Minibinder variants against a bacterial taurine dioxygenase

The binder covers a largely helical face of a bacterial alpha-ketoglutarate-dependent taurine dioxygenase, along with neighboring strands and loops. It is a 94-residue minibinder that meets this surface mainly through its second and fourth helices. All structures, and the effect of every substitution, are computed rather than measured.

Target sequence: MMVTPDTARTPGDDVSDRSPQDSDAVWTRPDFPDSSTWTVVLSEAERAEIVDAGRADGLDPSRLFPTLRSRCEEWAHTLSAGCGFVLLRGFPVDELGTEQTERAYLALGAMLGTPVGQDREGSVLTHIRDERITRTDPTVRLYRTRERQDFHTDGSDLVSLLCLSQAQAGGESLIASSAAIYNEVLRRRPDLLEVLYSPMPWDRNGEEPPGQPPYFELAPLNDIDGAPRLFYISWYIRDSQRHPEAPRLTAGQLEALELVETIANEPRFHVEMVFEPGDIQILHNGRILHARNAYRDHPDLDQRRHLLRLWLTARNFHGVAEPLRSGIPSRSANDGPAATR

Starting binder: GRRYFFSDYDEETEERLQDAVARARNGDRNALSFLYVLFLLYVFFMEDAGDDDEEERESAERFMRRLLQYSRRMDPDFDGGEEELFRLLARLLR

Folding the sequences together gives this model.
Amino acid sequence: MMVTPDTARTPGDDVSDRSPQDSDAVWTRPDFPDSSTWTVVLSEAERAEIVDAGRADGLDPSRLFPTLRSRCEEWAHTLSAGCGFVLLRGFPVDELGTEQTERAYLALGAMLGTPVGQDREGSVLTHIRDERITRTDPTVRLYRTRERQDFHTDGSDLVSLLCLSQAQAGGESLIASSAAIYNEVLRRRPDLLEVLYSPMPWDRNGEEPPGQPPYFELAPLNDIDGAPRLFYISWYIRDSQRHPEAPRLTAGQLEALELVETIANEPRFHVEMVFEPGDIQILHNGRILHARNAYRDHPDLDQRRHLLRLWLTARNFHGVAEPLRSGIPSRSANDGPAATR
Amino acid sequence: GRRYFFSDYDEETEERLQDAVARARNGDRNALSFLYVLFLLYVFFMEDAGDDDEEERESAERFMRRLLQYSRRMDPDFDGGEEELFRLLARLLR
């Protein structure tokens, strides 16, 4: 009779009883062999609906988006229950002026959710571009301020970026499934997964309201709607340590942050998107980490990289950001997106 | 069911709406953008609302009545309905 020895498990190795996620939110790069698997191409008729929304002259608001109204339900489903992201291609940036573009983009956003203020001014739309135009500023400094932005999440349920013009070189968007990262942390280091469920201090970057601490506490992982959501801005967490009054990050917390960063940066864990003018990237902020490669801009100001960002509270799922009581933008963006809830 | 802005409409929300209208009158483009989107959310909600949305529909109707009422504070000559309000908001957002 041959008996295999029963190896006793060490109690510390079993601190996490969590199960791997197994939904459509779990994906890696090989699941998307080319961009057509996640790109939604707008038809000529759909583009015309967007032009009409941007012009708005004489338009009955009940006639906005006669085709897109129903098609956006597919996008909302993909965002809430599918892979957590979509790229729309074909927004008519060359048929609309700046104000018309903003109106059309806001109207598209209304089909998916309610806008959330993005900064201290309560900005509904944020222009993402290098606005450093100086007569004497070295070109090298502009180059350096466009360094890679590491993997992170924003402060809303949905994050949307409309490309108005692309960089001369670089500036690719990288996205990663937080569910896939969750599973890989669970596989490699289940003890660190539990650490990610513990509150960590986050820097408020000098934007705190008067009388409030210069940091807030938020666990990177939270269970929402029966699934883990990852809310992660590594530099906000690390920079909180500049405040003596903030809790100190433990060695385990630092190690957990490093593991998330390492996994997200492994080539199989992210997809790279090269934006074209008229592309709209929409992300489920609790399911997708995003990064941006360094870029160089064209010397001409009108050819520099330019995106419009929109933050939305979603209608068909809950995020880490508590629903705004009114949905009206406020001046309290200093509380840090998602992290104050 | 879908969540809309109107499901949490209360007196605090009405106070915030008045503030947004006052800011929009003073040229605050963020307030104008937000009011414009709220108007569209109303239009889309009312087209989609079913029989089991009665409480939220009542809140949405209350929102629109208030927004129309307050629109005279944005433009004293305004006396239109929903279609005219849409054109006003879109024009102010130019």

Each candidate is built on and compared with the incumbent, the best design so far. Substitutions always refer to binder residues.

1. Ala20→Thr + Phe39→Trp + Glu47→Asp renders the binder far less potent in predicted binding. On helix 2, the shorter Asp47 keeps the salt bridge to target Arg69 but no longer reaches target Ser62. Trp39 lies against target Pro61 as Phe39 does, and position 20 has no lasting contact either way. Binder Asn30 and Ser33 also lose contacts, and the blame cannot be assigned to one substitution.

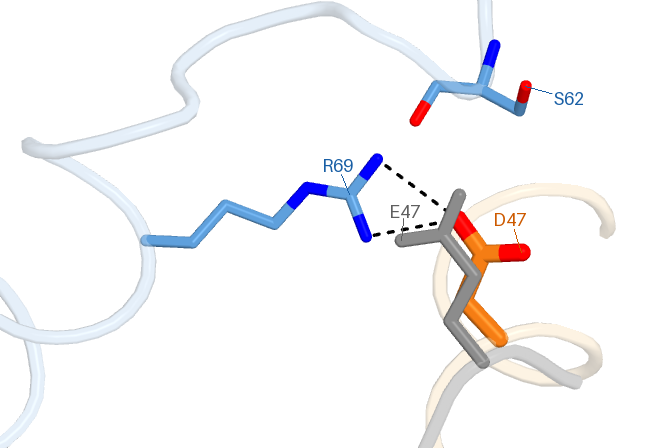
Glu47→Asp beside target Ser62 and Arg69, with the old side chain gray, the new one orange and target residues blue. These views use one predicted model apiece and draw its polar contacts as dashes; the discussion ignores those that don't recur across predictions.

2. The Glu12→Asp + Phe44→Thr variant is, by the model's reckoning, a much weaker binder than the incumbent. Phe44 on helix 2 rests against target Arg69, Ala110 and Met111, whereas the small Thr44 only grazes Arg69 and Met111. On helix 1, Asp12 loses the salt bridge to target Arg325, and the binder shifts. Lost aromatic packing is a plausible cause, though it is not isolated.

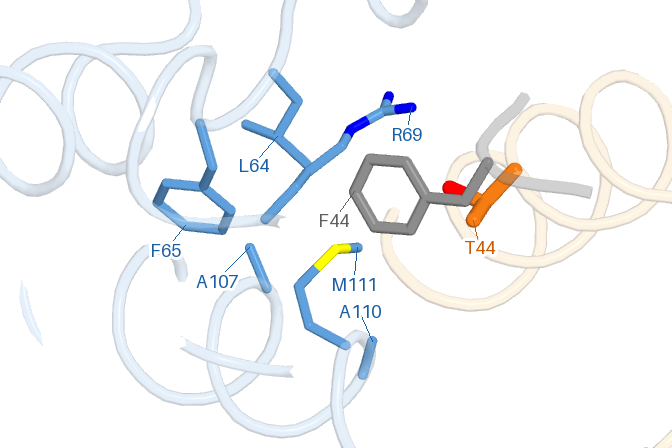
Phe44→Thr among target Leu64, Phe65, Arg69, Ala110 and Met111.

3. The predicted interaction of the Ala90→Val + Arg94→Tyr variant gains greatly in strength over the incumbent. On helix 4, Val90 replaces a backbone hydrogen bond to target Arg103 with packing against it. Terminal Tyr94 lies against target Glu99 and Arg103, which Arg94 only brushes. The binder resettles, and its Phe44 now also reaches target Leu64 and Phe65. Fuller packing may explain the gain, and both substitutions carry forward.

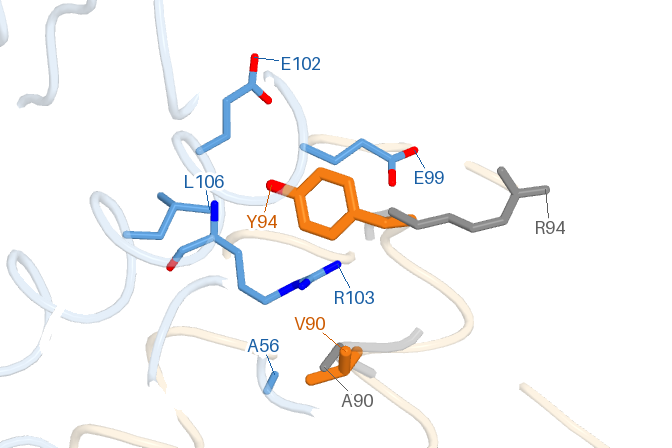
Arg94→Tyr and Ala90→Val near target Ala56, Glu99 and Arg103.

4. Gly1→Gln + Leu17→Phe is computed to be unfavorable for binding. At the binder's amino terminus, a backbone hydrogen bond to target His318 gives way to a glancing contact with target Asn316. Position 17 on helix 1 makes no lasting contact as either residue. The binder moves, but these few contact changes leave the cause unclear.

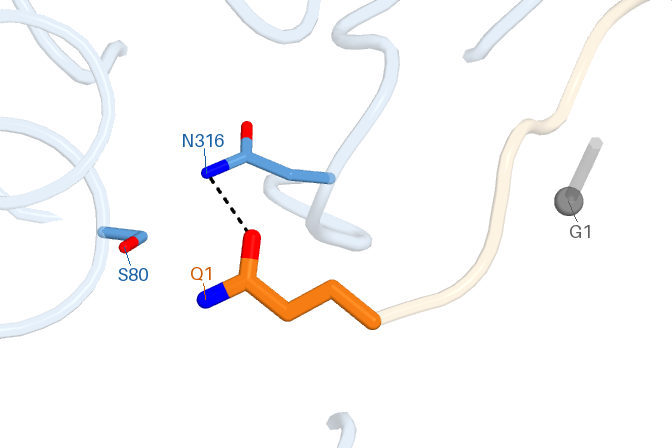
Gly1→Gln near target Ser80 and Asn316, with the old binder overlaid on the new pose.

5. The binder carrying Arg2→Lys + Asp19→Leu + Phe44→His underperforms the incumbent in modelled binding. His44 hydrogen-bonds to target Arg69 and still meets target Ala110 and Met111, but loses target Leu64 and Phe65. A smaller, polar ring probably suits this hydrophobic patch less well. Leu19 also gives up contact with target Pro337, while position 2 stays peripheral.

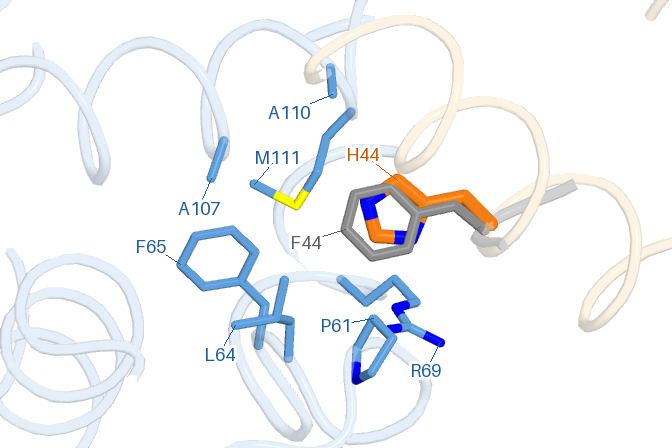
Phe44→His among target Leu64, Phe65, Arg69, Ala110 and Met111.

6. Ala20→Tyr + Ser33→Phe + Phe39→Ala is predicted to make the binder far less potent. Tyr20 reaches target Pro337, and Phe33 on helix 2 adds target Leu106 and Leu125 to the existing Val124 contact. Ala39, however, lets go of target Pro61, and binder Tyr36 and Leu40 lose contacts as the pose changes. Loosening the middle of helix 2 may outweigh the added packing.

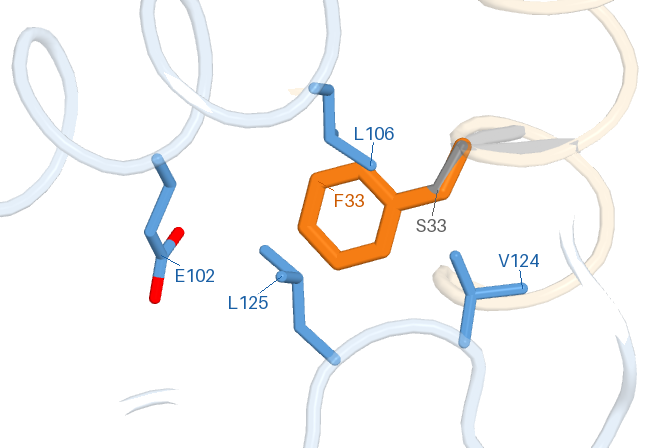
Ser33→Phe beside target Glu102, Leu106, Val124 and Leu125.

7. The Asn30→Thr + Tyr94→Phe variant is reckoned by the model to bind much more weakly than the incumbent. Early in helix 2, Asn30 hydrogen-bonds to the backbone of target Glu121 and Val124 and lies against the two loop residues between them. Thr30 engages only target Gly122. Since Phe94 preserves the packing of Tyr94, the reduced hold on the loop is the likelier cause.

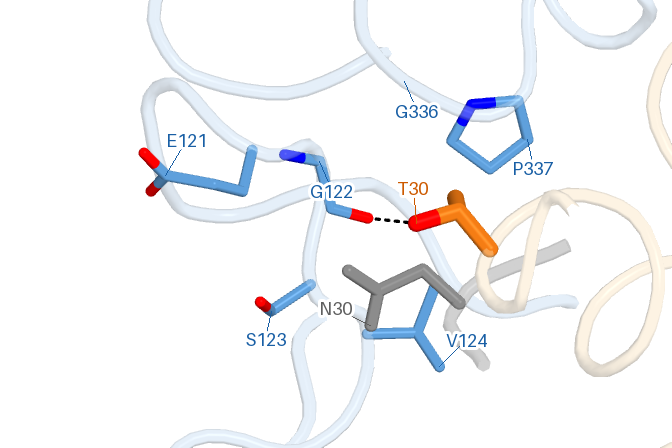
Asn30→Thr at target Glu121, Gly122, Ser123 and Val124.

8. With Ala20→Leu + Leu41→Glu + Tyr94→Arg, the modelled interaction gains strength over the incumbent. Leu41 on helix 2 leans on target Gly113 and Thr114, whereas Glu41 hydrogen-bonds to Thr114 and forms a salt bridge with target Arg315. This polar match plausibly helps, though it is not tested alone. Leu20 has no lasting contact, and Arg94 again only skims target Glu99 and Arg103, so a ring there appears dispensable. All three substitutions carry forward.

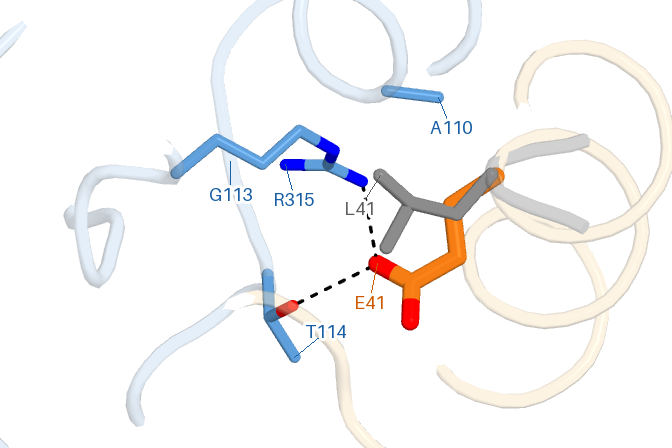
Leu41→Glu beside target Ala110, Gly113, Thr114 and Arg315.

9. Ser33→Tyr + Phe34→Ile + Glu47→Asp has no clear effect on predicted binding, and the incumbent stays. Tyr33 adds a hydrogen bond to target Glu102 and packing with target Leu106 and Leu125. Ile34 keeps target Val124 but loses target Pro115. Asp47 trades packing against target Ser62 and Arg69 for a salt bridge to the latter. Gains and losses may cancel, or each may matter little.

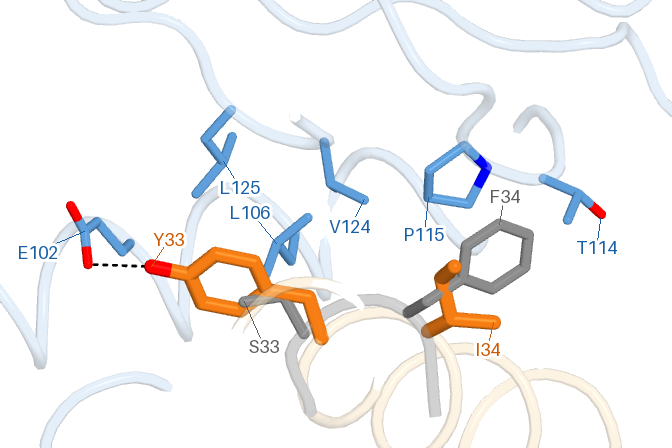
Phe34→Ile and Ser33→Tyr near target Glu102, Leu106, Pro115, Val124 and Leu125.

10. Carrying Gly1→Arg + Phe39→Tyr + Glu41→Gln, the binder roughly matches the incumbent in computed binding and does not replace it. Arg1 lies against target His318, and Tyr39 keeps a ring on target Pro61. Gln41 loses the salt bridge to target Arg315, but retains the hydrogen bond to target Thr114 and adds others to the backbone of target Ala110 and Gly113. An amide can donate hydrogen bonds that a carboxylate cannot, which may offset the lost charge.

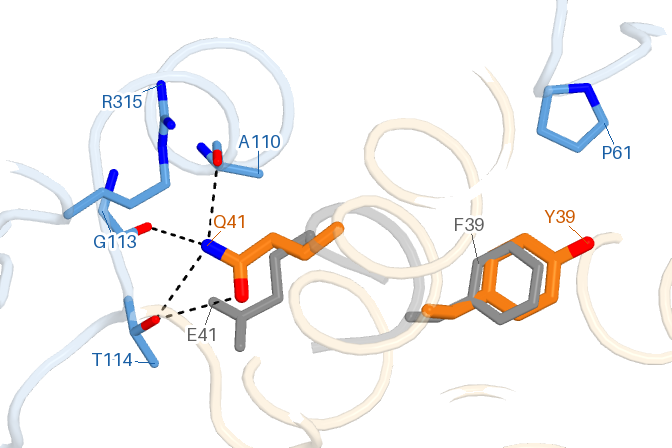
Glu41→Gln and Phe39→Tyr with target Pro61, Ala110, Gly113, Thr114 and Arg315.

11. Leu20→Ala + Ser33→Arg + Glu41→Gln leaves the binder about equally potent in prediction, so the incumbent stands. Arg33 adds a salt bridge to target Glu102 and packing with target Leu106 and Leu125, while binder Phe34 loses its contacts. Gln41 again swaps its salt bridge for bonds to the target backbone. Position 20 stays off the interface, and the tie suggests that Leu20 contributes little.

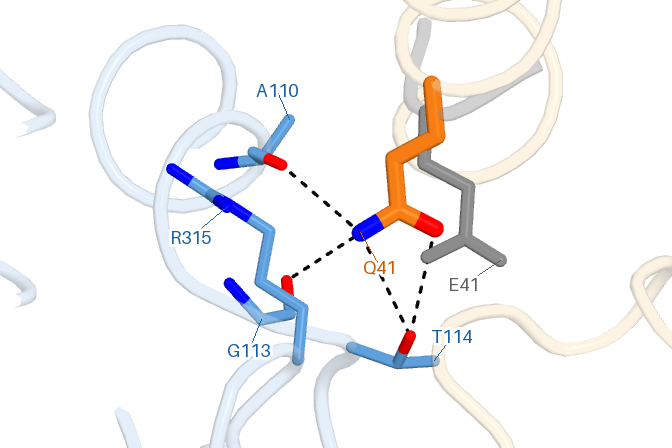
Glu41→Gln beside target Ala110, Gly113, Thr114 and Arg315.

12. The Glu41→Asp + Phe44→Asn + Asp48→Asn variant is, by the model's estimate, a far weaker binder than the incumbent. Asp41 preserves both polar links of Glu41. Asn44 hydrogen-bonds to target Arg69 and touches target Met111, but loses target Leu64, Phe65 and Ala110. One turn along, neutral Asn48 drops a salt bridge to target Arg69. The vacated hydrophobic patch is again a likely cause, perhaps compounded by the lost charge.

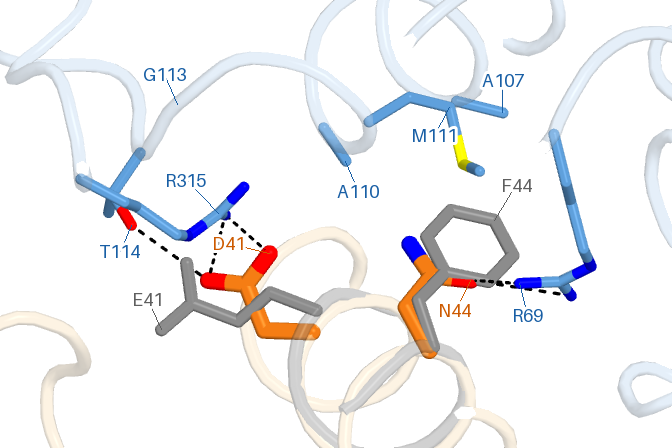
Phe44→Asn and Glu41→Asp near target Arg69, Ala110, Met111, Thr114 and Arg315.

13. The predicted interaction of the Val37→Tyr + Val90→Trp variant loses much strength against the incumbent. Val37 on helix 2 sits on target Leu106, Ala110 and Pro115, and Tyr37 extends to target Gly109, Gly113 and Leu312, adding hydrogen bonds to the backbone. Val90 meets target Ala56 and Arg103, while Trp90 also spreads along target Ala53 to Asp57. Meanwhile binder Asn30, Ser33 and Tyr36 lose contacts. One or both large rings may disturb the seating of helix 2, despite touching more of the target.

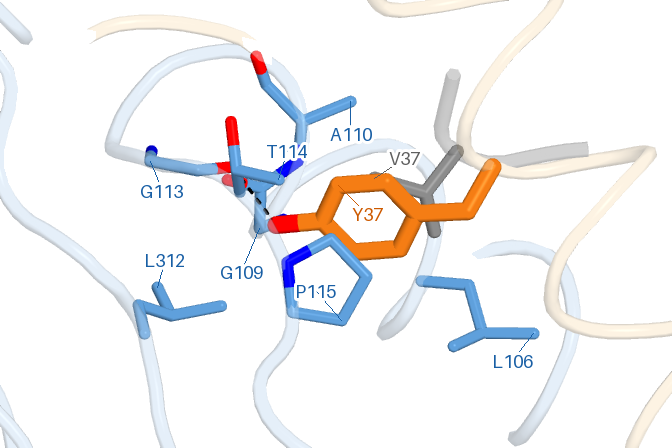
Val37→Tyr among target Leu106, Gly109, Ala110, Gly113, Pro115 and Leu312.

14. Glu12→Asp + Asn30→Asp + Ser33→Gln is computed to be about neutral for binding and is not kept. Asp30 loses the hydrogen bond to target Glu121 but retains the one to target Val124 and the packing on the loop. Its asparagine-like shape may explain why it is tolerated. Gln33 adds a hydrogen bond to target Glu102 and contact with target Leu106. Position 12 now has no lasting contact with either side chain.

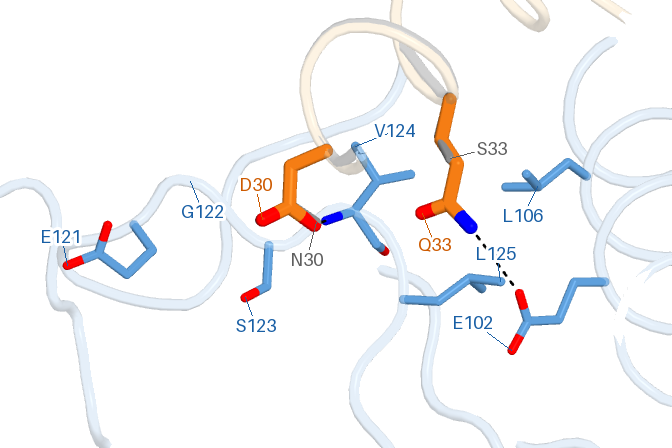
Asn30→Asp and Ser33→Gln near target Glu102, Leu106 and Glu121 through Leu125.

15. The binder carrying Arg25→Lys + Glu41→Gln + Asp48→Glu performs about as well as the incumbent in predicted binding and is not adopted. Position 25 on helix 1 stays off the interface, and Gln41 again exchanges its salt bridge for bonds to the target backbone. Glu48 only grazes target Arg69, so the salt bridge made by Asp48 seems expendable. That points toward the loss of Phe44 as the main problem in candidate 12.

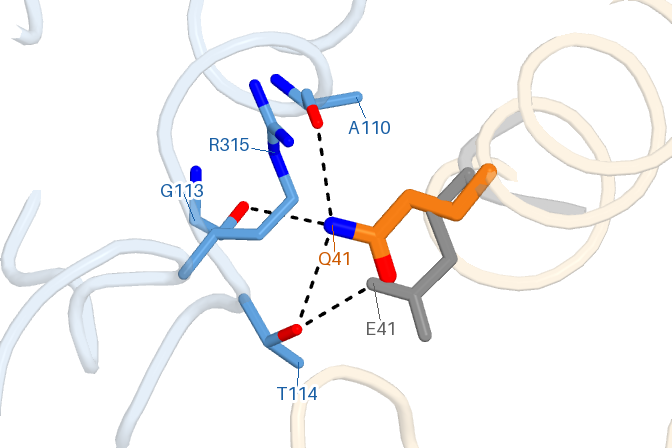
Glu41→Gln with target Ala110, Gly113, Thr114 and Arg315.

The best design overall is candidate 8, which is predicted to bind far better than the start and has a confidently modelled interface. Its net changes are Ala20→Leu + Leu41→Glu + Ala90→Val.

Final binder: GRRYFFSDYDEETEERLQDLVARARNGDRNALSFLYVLFLEYVFFMEDAGDDDEEERESAERFMRRLLQYSRRMDPDFDGGEEELFRLLVRLLR

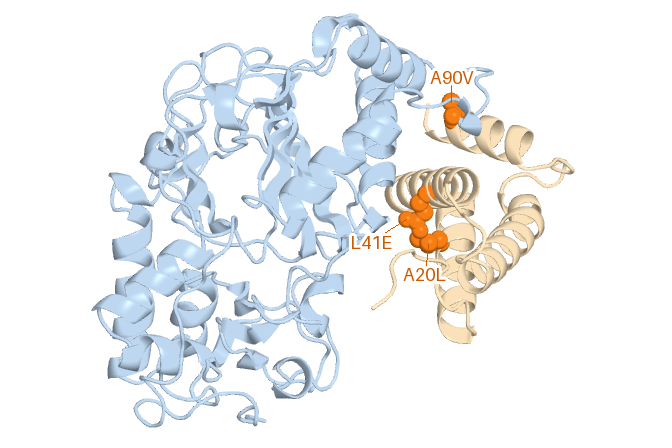
The whole final complex, with the target pale blue, the binder pale orange and side chains that differ from the start as orange spheres.

The predictions favor a binder whose helix 2 lays a hydrophobic face across the target through Tyr36, Val37, Phe39, Leu40, Val43 and Phe44. The best-supported preference is Phe44 against target Leu64, Phe65, Ala110 and Met111, since every candidate with a smaller, polar residue there fares worse, although always alongside other substitutions. At binder position 39, Phe or Tyr suits target Pro61. On helix 4, a compact Val90 fits against target Ala56 and Arg103, flanked by binder Phe86 and Leu93.

Around this core, the predictions favor Asn or Asp at position 30 for the target's Glu121 to Val124 loop, and Glu or Gln at position 41 for target Thr114. Position 33 accepts Ser, Tyr, Arg or Gln, with no evident gain from the extra contacts. The combined substitutions argue against small or polar residues at 44, Thr at 30, Ala at 39, and bulky rings placed together at 37 and 90.